Substitutions in a minibinder designed against TsaE

The target was TsaE, a bacterial protein involved in threonylcarbamoyladenosine biosynthesis in tRNA, here from a candidate phylum. The starting design was an 81-residue minibinder.

Target sequence: MKKSTEKLNIKSQKLNGKAKTKKFFTVSPLETENVAKVLARAVLETQLAKSARVIALVGELGSGKTTFTQGFAKGLGVREKILSPTFILMRRYELKTKNYKLKTRYFYHIDCYRLDNPVKELLYLGFKKILADPGNIVAVEWADRIKRILPKDVLWVHFKNMAENQRSITIE

Starting binder sequence: MKIKEYEASNDDNRFRAKITFEEDNVKETFFVKAKSLESLIAYVEKDLKKLKESADKDDKDEKQEIKIIEEILKFLKSLKQ

Co-folded model of the target and the binder:
Amino acid sequence: MKKSTEKLNIKSQKLNGKAKTKKFFTVSPLETENVAKVLARAVLETQLAKSARVIALVGELGSGKTTFTQGFAKGLGVREKILSPTFILMRRYELKTKNYKLKTRYFYHIDCYRLDNPVKELLYLGFKKILADPGNIVAVEWADRIKRILPKDVLWVHFKNMAENQRSITIE
Amino acid sequence: MKIKEYEASNDDNRFRAKITFEEDNVKETFFVKAKSLESLIAYVEKDLKKLKESADKDDKDEKQEIKIIEEILKFLKSLKQ
């Protein structure tokens, strides 16, 4: 029953009746990072992509989005720890991923929380060009704020606070 | 200099910048926005203080993050002359 260890298994969903939905329960930041790390490795193993691989993070403040992003970046090989300083709108990391069939060049981390008009700002920054490039992996925090400019094949990751230190993570 | 290129504008009562840090094999680009250069500097100083207070001095990755943010701060201050 418990799925909170380092050997987190991504299983096919059966709880909500929808195919390909996966749900995880975590009781610590480390467990949340481990879920993200496993997802990052799976994303890197993608053999074919016509556009950027996008992970859209949605949930209330303090629900684990930033912790998940740190684990995701770790799984991409960026660094064991990266930080999300409040002054950064978007951060691009050059990746060293030459060991995978699909060559991945950049990881973009975007946080829409502090933007007045995130759609306008991201389009100004060339977000459509970023999304069109299969060499990019993109993680967006507060992604519901830009849903109308995200592609249809985005992986949505929903975070909920359950109990003290317990989080629910749903990937669909 | 570790800041290799930048673009900045100050219009519509907003300061925006694209700042590329490069040293050795680390190349990262920061896209930032604030009401002004002064407010951006204040935000960076606040974030840097928090990071230094919580950082493990033996953690190589946290030291790298601090270094990058310090270089960004130094660069932003140089824009004020």
């Amino acid at each position: 029953m418990k799925k909170s260890t380092e050997k987190l298994n991504i299983k096919s969903q059966k709880l909500n009746g929808k195919a390909k939905t996966k749900k995880f329960f975590t009781v610590s930041p480390l467990e949340t990072e481990n879920v993200a790390k496993v997802l990052a490795r799976a994303v890197l193993e993608t053999q074919l992509a016509k556009s950027a691989r996008v992970i859209a993070l949605v949930g209330e403040l303090g629900s684990g989005k930033t912790t998940f992003t740190q684990g995701f970046a770790k799984g991409l090989g960026v660094r064991e720890k990266i930080l999300s300083p409040t002054f950064i709108l978007m951060r691009r990391y050059e990746l060293k991923t030459k060991n995978y069939k699909l060559k991945t060049r950049y990881f973009y981390h975007i946080d829409c929380y502090r933007l007045d008009n995130p759609v306008k700002e991201l389009l100004y920054l060339g977000f459509k060009k970023i999304l069109a490039d299969p060499g990019n992996i993109v993680a967006v925090e507060w992604a519901d704020r830009i849903k109308r400019i995200l592609p249809k094949d985005v992986l949505w990751v929903h975070f909920k606070n359950m109990a003290e230190n317990q989080r629910s993570i749903t990937i669909e | 200099m570790k800041i290799k290129e930048y673009e900045a504008s100050n219009d519509d009562n907003r300061f925006r910048a694209k700042i590329t840090f490069e040293e050795d094999n680390v190349k990262e680009t920061f896209f930032v926005k604030a009401k002004s250069l002064e407010s951006l500097i204040a935000y960076v100083e606040k974030d840097l203080k928090k990071l230094k207070e919580s950082a493990d001095k033996d953690d190589k990755d946290e030291k790298q993050e601090i270094k990058i943010i310090e270089e960004i701060l130094k660069f932003l201050k140089s824009l004020k002359q």

The site comprised an exposed target strand (Leu89 to Glu94), the preceding loop (Arg79 to Ile88) and a nearby helix bearing Glu121, Tyr124 and Leu125. The binder paired its third strand with the target strand and set its two helices against the loop. All structures and effects on binding were computed, and none was tested experimentally. Each substitution was made in the baseline, meaning the best design up to that round.

Round 1. Glutamate was put in place of Asp61 in the binder's second helix. The aspartate had contacted target Arg79, Glu80 and Lys81 and hydrogen-bonded to the Glu80 backbone. The substitution was predicted to hurt binding. Glu61 only grazed Arg79 and Lys81, and binder Glu28, Glu62 and Glu65 lost salt bridges to those residues. The extra methylene probably unsettled this charged network, and Asp61 was retained.

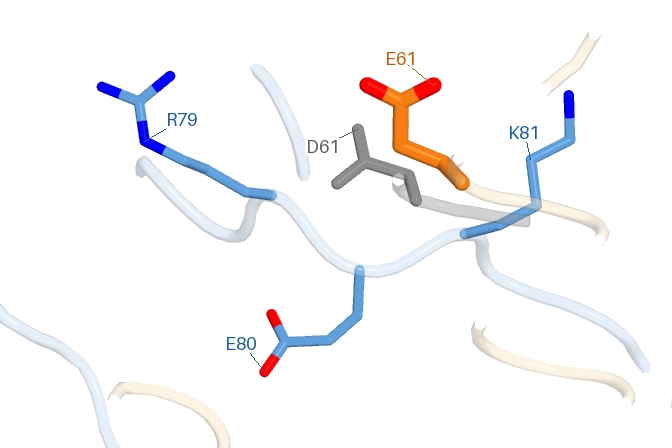
Glutamate in place of binder Asp61 near target Arg79, Glu80 and Lys81, with the old side chain gray, the new one orange and target residues blue. These views use one predicted model apiece and draw its polar contacts as dashes; the text follows the consensus of the predictions, so the two can differ.

Round 2. Asparagine was put in place of Tyr43, a residue of the binder's first helix that had only brushed target Phe87 and Arg114. In the model, this binder gripped the target better. Asn43 itself made only marginal contact with Phe87, while binder Asp11 gained a hydrogen bond to target Tyr124. The local contacts offered no clear explanation. This variant became the baseline.

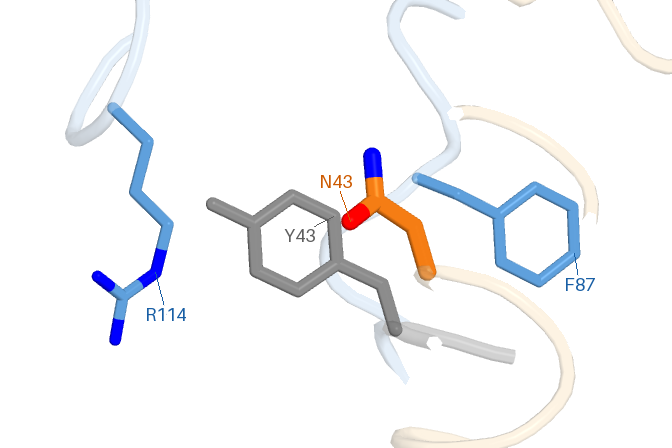
Asparagine in place of binder Tyr43, with target Phe87 and Arg114.

Round 3. Leucine was introduced in place of Val32, which had rested against target Phe87 from the binder's third strand. The variant was computed as likely to bind more loosely than the baseline. Leu32 reached target Ile88 as well as Phe87, but binder Leu40 lost contact with Phe87. The larger side chain may have crowded its neighbors around the ring, and valine stayed.

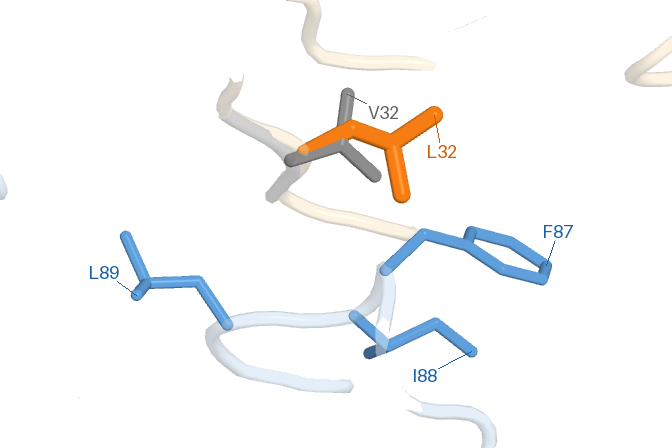
Leucine in place of binder Val32, with target Phe87, Ile88 and Leu89.

Round 4. Lysine was tried in place of Glu65 in the binder's second helix, where the glutamate had touched target Leu83 and formed a salt bridge with Arg91. The modeled variant was far less able to bind the target. Lys65 kept the Leu83 contact but lost the bridge. A positive charge probably suited poorly a patch containing target Arg79, Lys81 and Arg91, and Glu65 was kept.

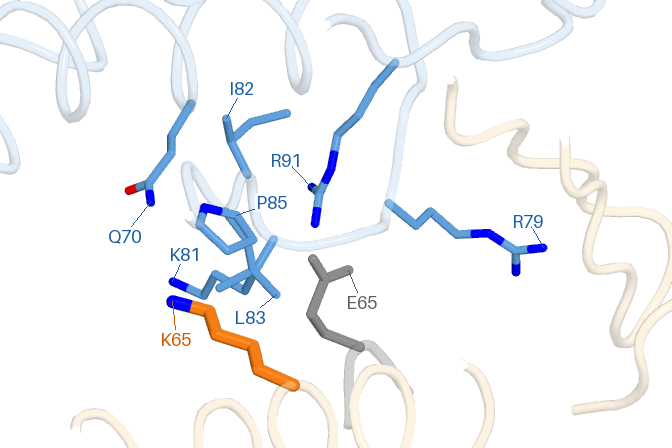
Lysine in place of binder Glu65, with target residues including Arg79, Lys81, Leu83 and Arg91.

Round 5. Lysine was put in place of Asp11, which had hydrogen-bonded to target Tyr124 from the binder's first strand. The predicted grip neither tightened nor loosened appreciably. Lys11 found no lasting partner on the target, suggesting that the bond had contributed little. The baseline kept Asp11.

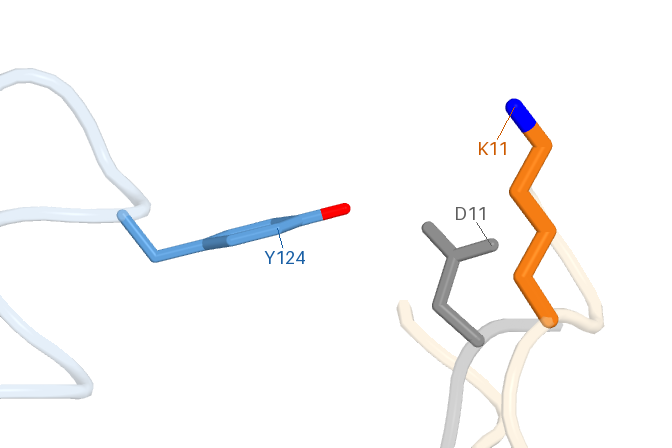
Lysine in place of binder Asp11, with target Tyr124.

Round 6. Asparagine was introduced in place of Glu28 in the binder's third strand. The glutamate had formed a salt bridge with target Arg91 and lain against Tyr93. With this substitution applied, predicted binding was enhanced. Asn28 kept the Tyr93 contact and hydrogen-bonded to both Arg91 and Glu80, while binder Phe30 gained contact with target Phe87. A neutral amide can donate and accept hydrogen bonds, which plausibly suited a position between opposite charges. The new baseline carried Asn43 and Asn28.

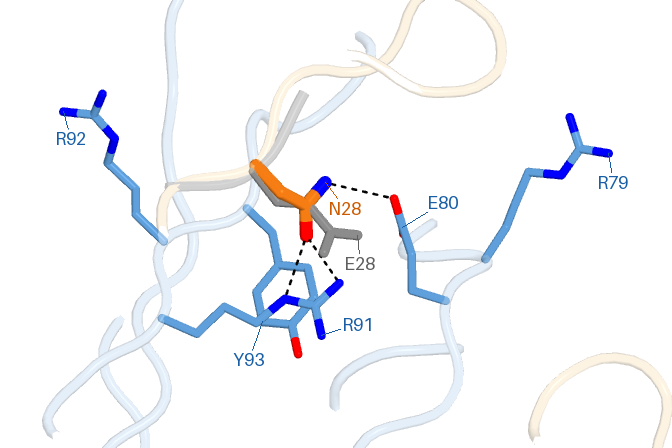
Asparagine in place of binder Glu28, with target Arg79, Glu80, Arg91, Arg92 and Tyr93.

Round 7. Glutamate was tried in place of Ser39, a residue of the binder's first helix with no persistent target contact. The model suggested that this hurt binding. Glu39 did not engage the target either, and although binder Phe30 lost contact with target Phe87, the cause remained unclear. Serine was retained.

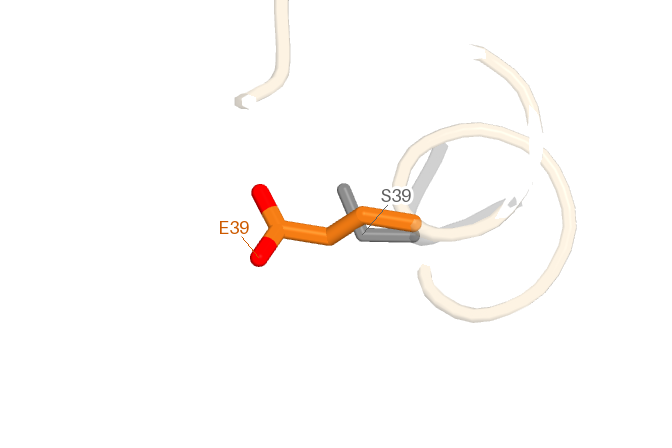
Glutamate in place of binder Ser39, with no target residue near enough to be drawn.

Round 8. Lysine was put in place of Val44, which had met target Phe87 from the binder's first helix. This binder was predicted to grip the target much worse. Lys44 still touched Phe87, but binder Lys27, Phe30 and Lys33 lost contacts with target Glu94, Phe87 and Leu89, respectively. The long, charged side chain probably fitted badly in the compact hydrophobic cluster around Phe87, and valine stayed.

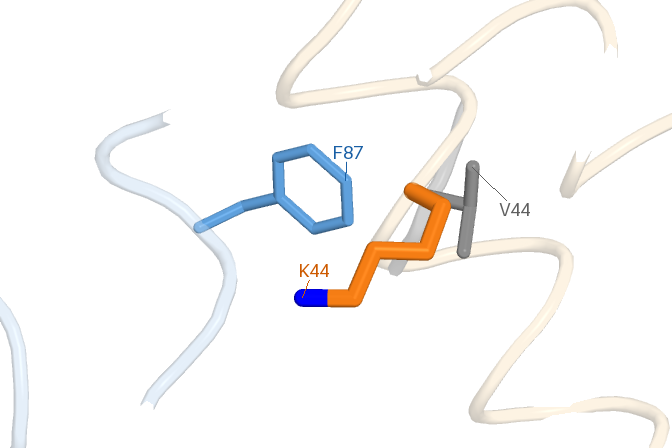
Lysine in place of binder Val44 beside target Phe87, with the old binder superposed on the new pose.

Round 9. Glutamine was introduced in place of Asp47 in the binder's first helix. The aspartate had contacted target Pro85, Thr86 and Phe87, hydrogen-bonding to the Thr86 side chain and to the backbone of Thr86 and Phe87. The variant was computed as likely to be a looser binder than the baseline. Gln47 preserved these contacts except for the backbone bonds. A short carboxylate was presumably better placed to accept bonds from the loop's amides, and Asp47 was kept.

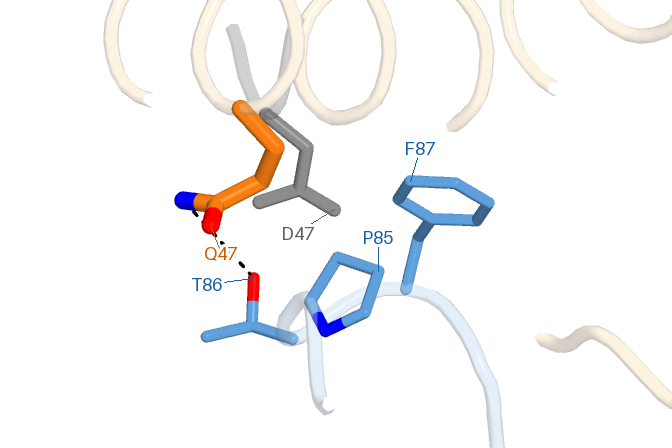
Glutamine in place of binder Asp47, with target Pro85, Thr86 and Phe87.

Round 10. Phenylalanine was tried in place of Ile69, which had leaned on target Phe87 from the binder's second helix. The variant was expected to be less able to bind the target. Phe69 touched both Pro85 and Phe87, and binder Ile72 also reached Phe87, whereas binder Phe30 no longer did. The added bulk may have rearranged the cluster without improving its fit. Isoleucine remained.

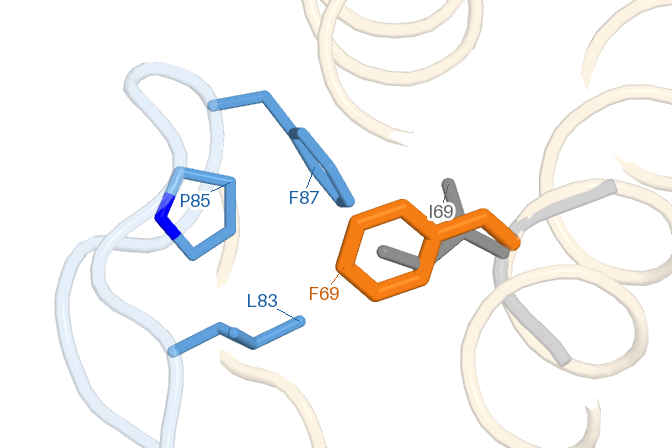
Phenylalanine in place of binder Ile69, with target Leu83, Pro85 and Phe87.

Round 11. Threonine was put in place of Lys27 in the binder's third strand. The lysine had lain against target Glu94 and bonded to it through the backbone. The modeled grip on the target loosened. Thr27 kept the backbone bonds and added a side-chain hydrogen bond to Glu94, but lost the packing. A long, positive side chain may have complemented the glutamate better, and Lys27 was retained.

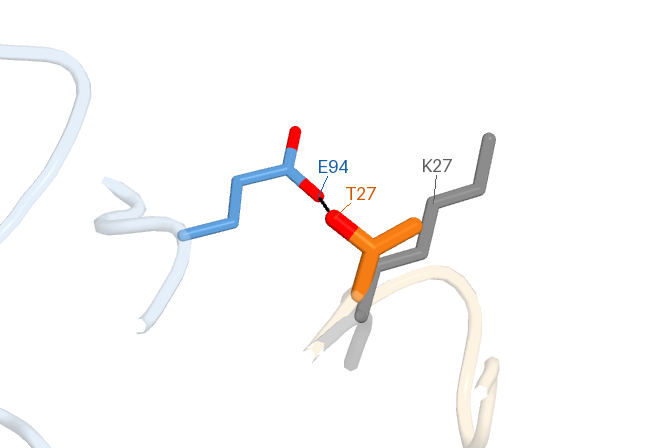
Threonine in place of binder Lys27, with target Glu94.

Round 12. Leucine was introduced in place of binder Val44, the first-helix residue in contact with target Phe87. With this substitution applied, predicted binding was greatly reduced. Leu44 still touched Phe87, but binder Phe30 and Asp47 lost contact with it, including the aspartate's bond to its backbone. Taken with the lysine variant, this suggested a limit on size regardless of charge. Valine again stayed.

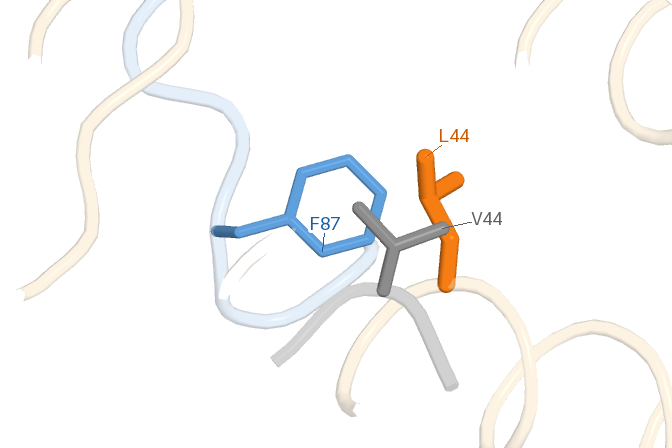
Leucine in place of binder Val44, with target Phe87.

Round 13. Tyrosine was tried in place of Phe30, which had nestled against target Phe87, Ile88 and Arg91 from the binder's third strand. The substitution was predicted to hurt binding severely. Tyr30 hydrogen-bonded to Arg91 and still met Ile88 but left Phe87, and binder Asn28 lost its own bond to Arg91. The hydroxyl may have competed for the arginine and shifted the ring. Phe30 was kept.

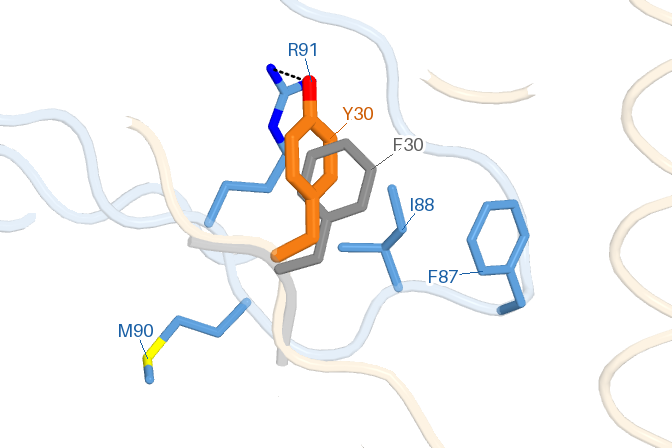
Tyrosine in place of binder Phe30, with target Phe87, Ile88, Met90 and Arg91.

Round 14. Methionine was put in place of binder Asp47, the first-helix residue hydrogen-bonded to target Thr86 and Phe87. In the model, this binder gripped the target worse. Met47 lay against Pro85 and Phe87 but formed none of the aspartate's hydrogen bonds. As with glutamine, the missing bonds to the loop backbone were the likely cause, and aspartate remained.

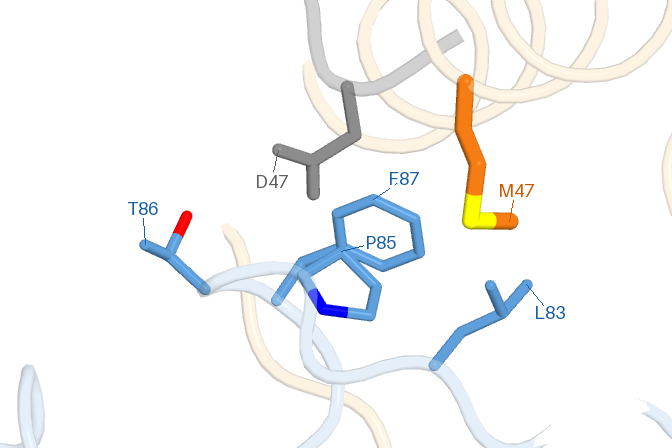
Methionine in place of binder Asp47, with target Leu83, Pro85, Thr86 and Phe87.

Round 15. Glycine was introduced in place of Lys33 in the binder's third strand. The lysine had contacted target Leu89 and formed a salt bridge with Glu121. The variant was computed as likely on par with the baseline. Gly33 only skimmed Phe87 and Leu89, while binder Arg14 came against Glu121 and may have compensated. Binder Phe30 parted from target Phe87 here too, so that loss alone was a weak explanation for other outcomes. The baseline kept Lys33.

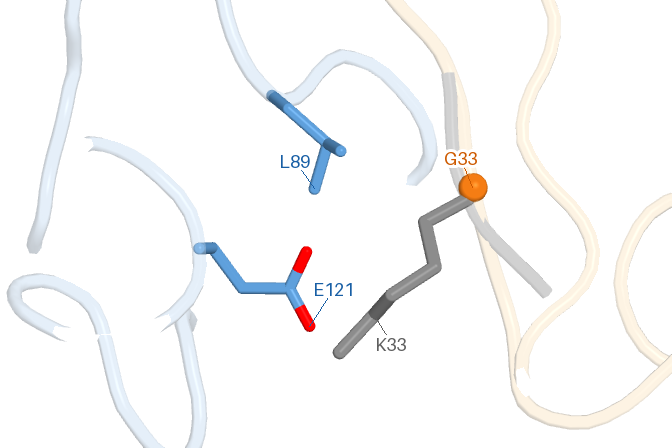
Glycine in place of binder Lys33, with target Leu89 and Glu121.

Round 16. Glutamine was tried in place of Thr29 in the binder's third strand. The threonine had paired with the backbone of target Arg92, with additional hydrogen bonding and packing to that residue. The variant was predicted to be far less able to bind the target. Gln29 made the same kinds of contact, so these did not explain the result, although threonine's β-branching generally favors strands and may have steadied the pairing. Thr29 was retained.

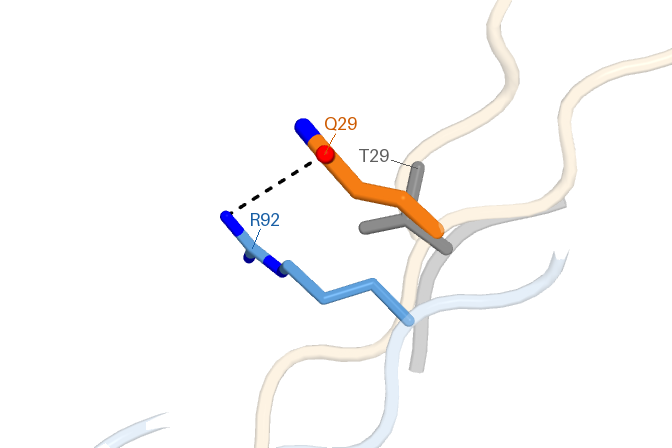
Glutamine in place of binder Thr29, with target Arg92.

The best design overall was that of round 6, with asparagine in place of both Tyr43 and Glu28. It was predicted to bind far better than the starting design, with an interface modeled with confidence.

Final binder sequence: MKIKEYEASNDDNRFRAKITFEEDNVKNTFFVKAKSLESLIANVEKDLKKLKESADKDDKDEKQEIKIIEEILKFLKSLKQ

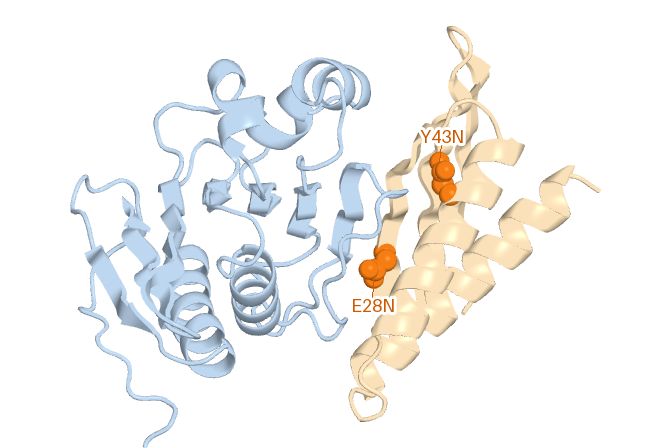
The final complex, with the target pale blue, the binder pale orange and side chains differing from the start shown as orange spheres.

The predictions favored a binder that paired with the target strand through Lys27, Thr29 and Phe31, and surrounded target Phe87 with the hydrophobic Phe30, Val32, Leu40, Val44 and Ile69. On the polar side, they favored short aspartates at binder positions 47 and 61, facing the target loop, and glutamate at 65 opposite target Arg91. Asparagine was preferred at binder position 28, between target Glu80 and Arg91, and for less evident reasons at 43. The side-chain bonds of binder Asp11 and Lys33 to the target helix appeared individually dispensable.

The changes to avoid, according to the models, were larger side chains around target Phe87, especially at binder position 44, a hydroxyl on binder Phe30 and a positive charge at 65. Glutamine at binder position 29, threonine at 27 and glutamate at 39 were also disfavored, as were longer replacements for the aspartates at 47 and 61.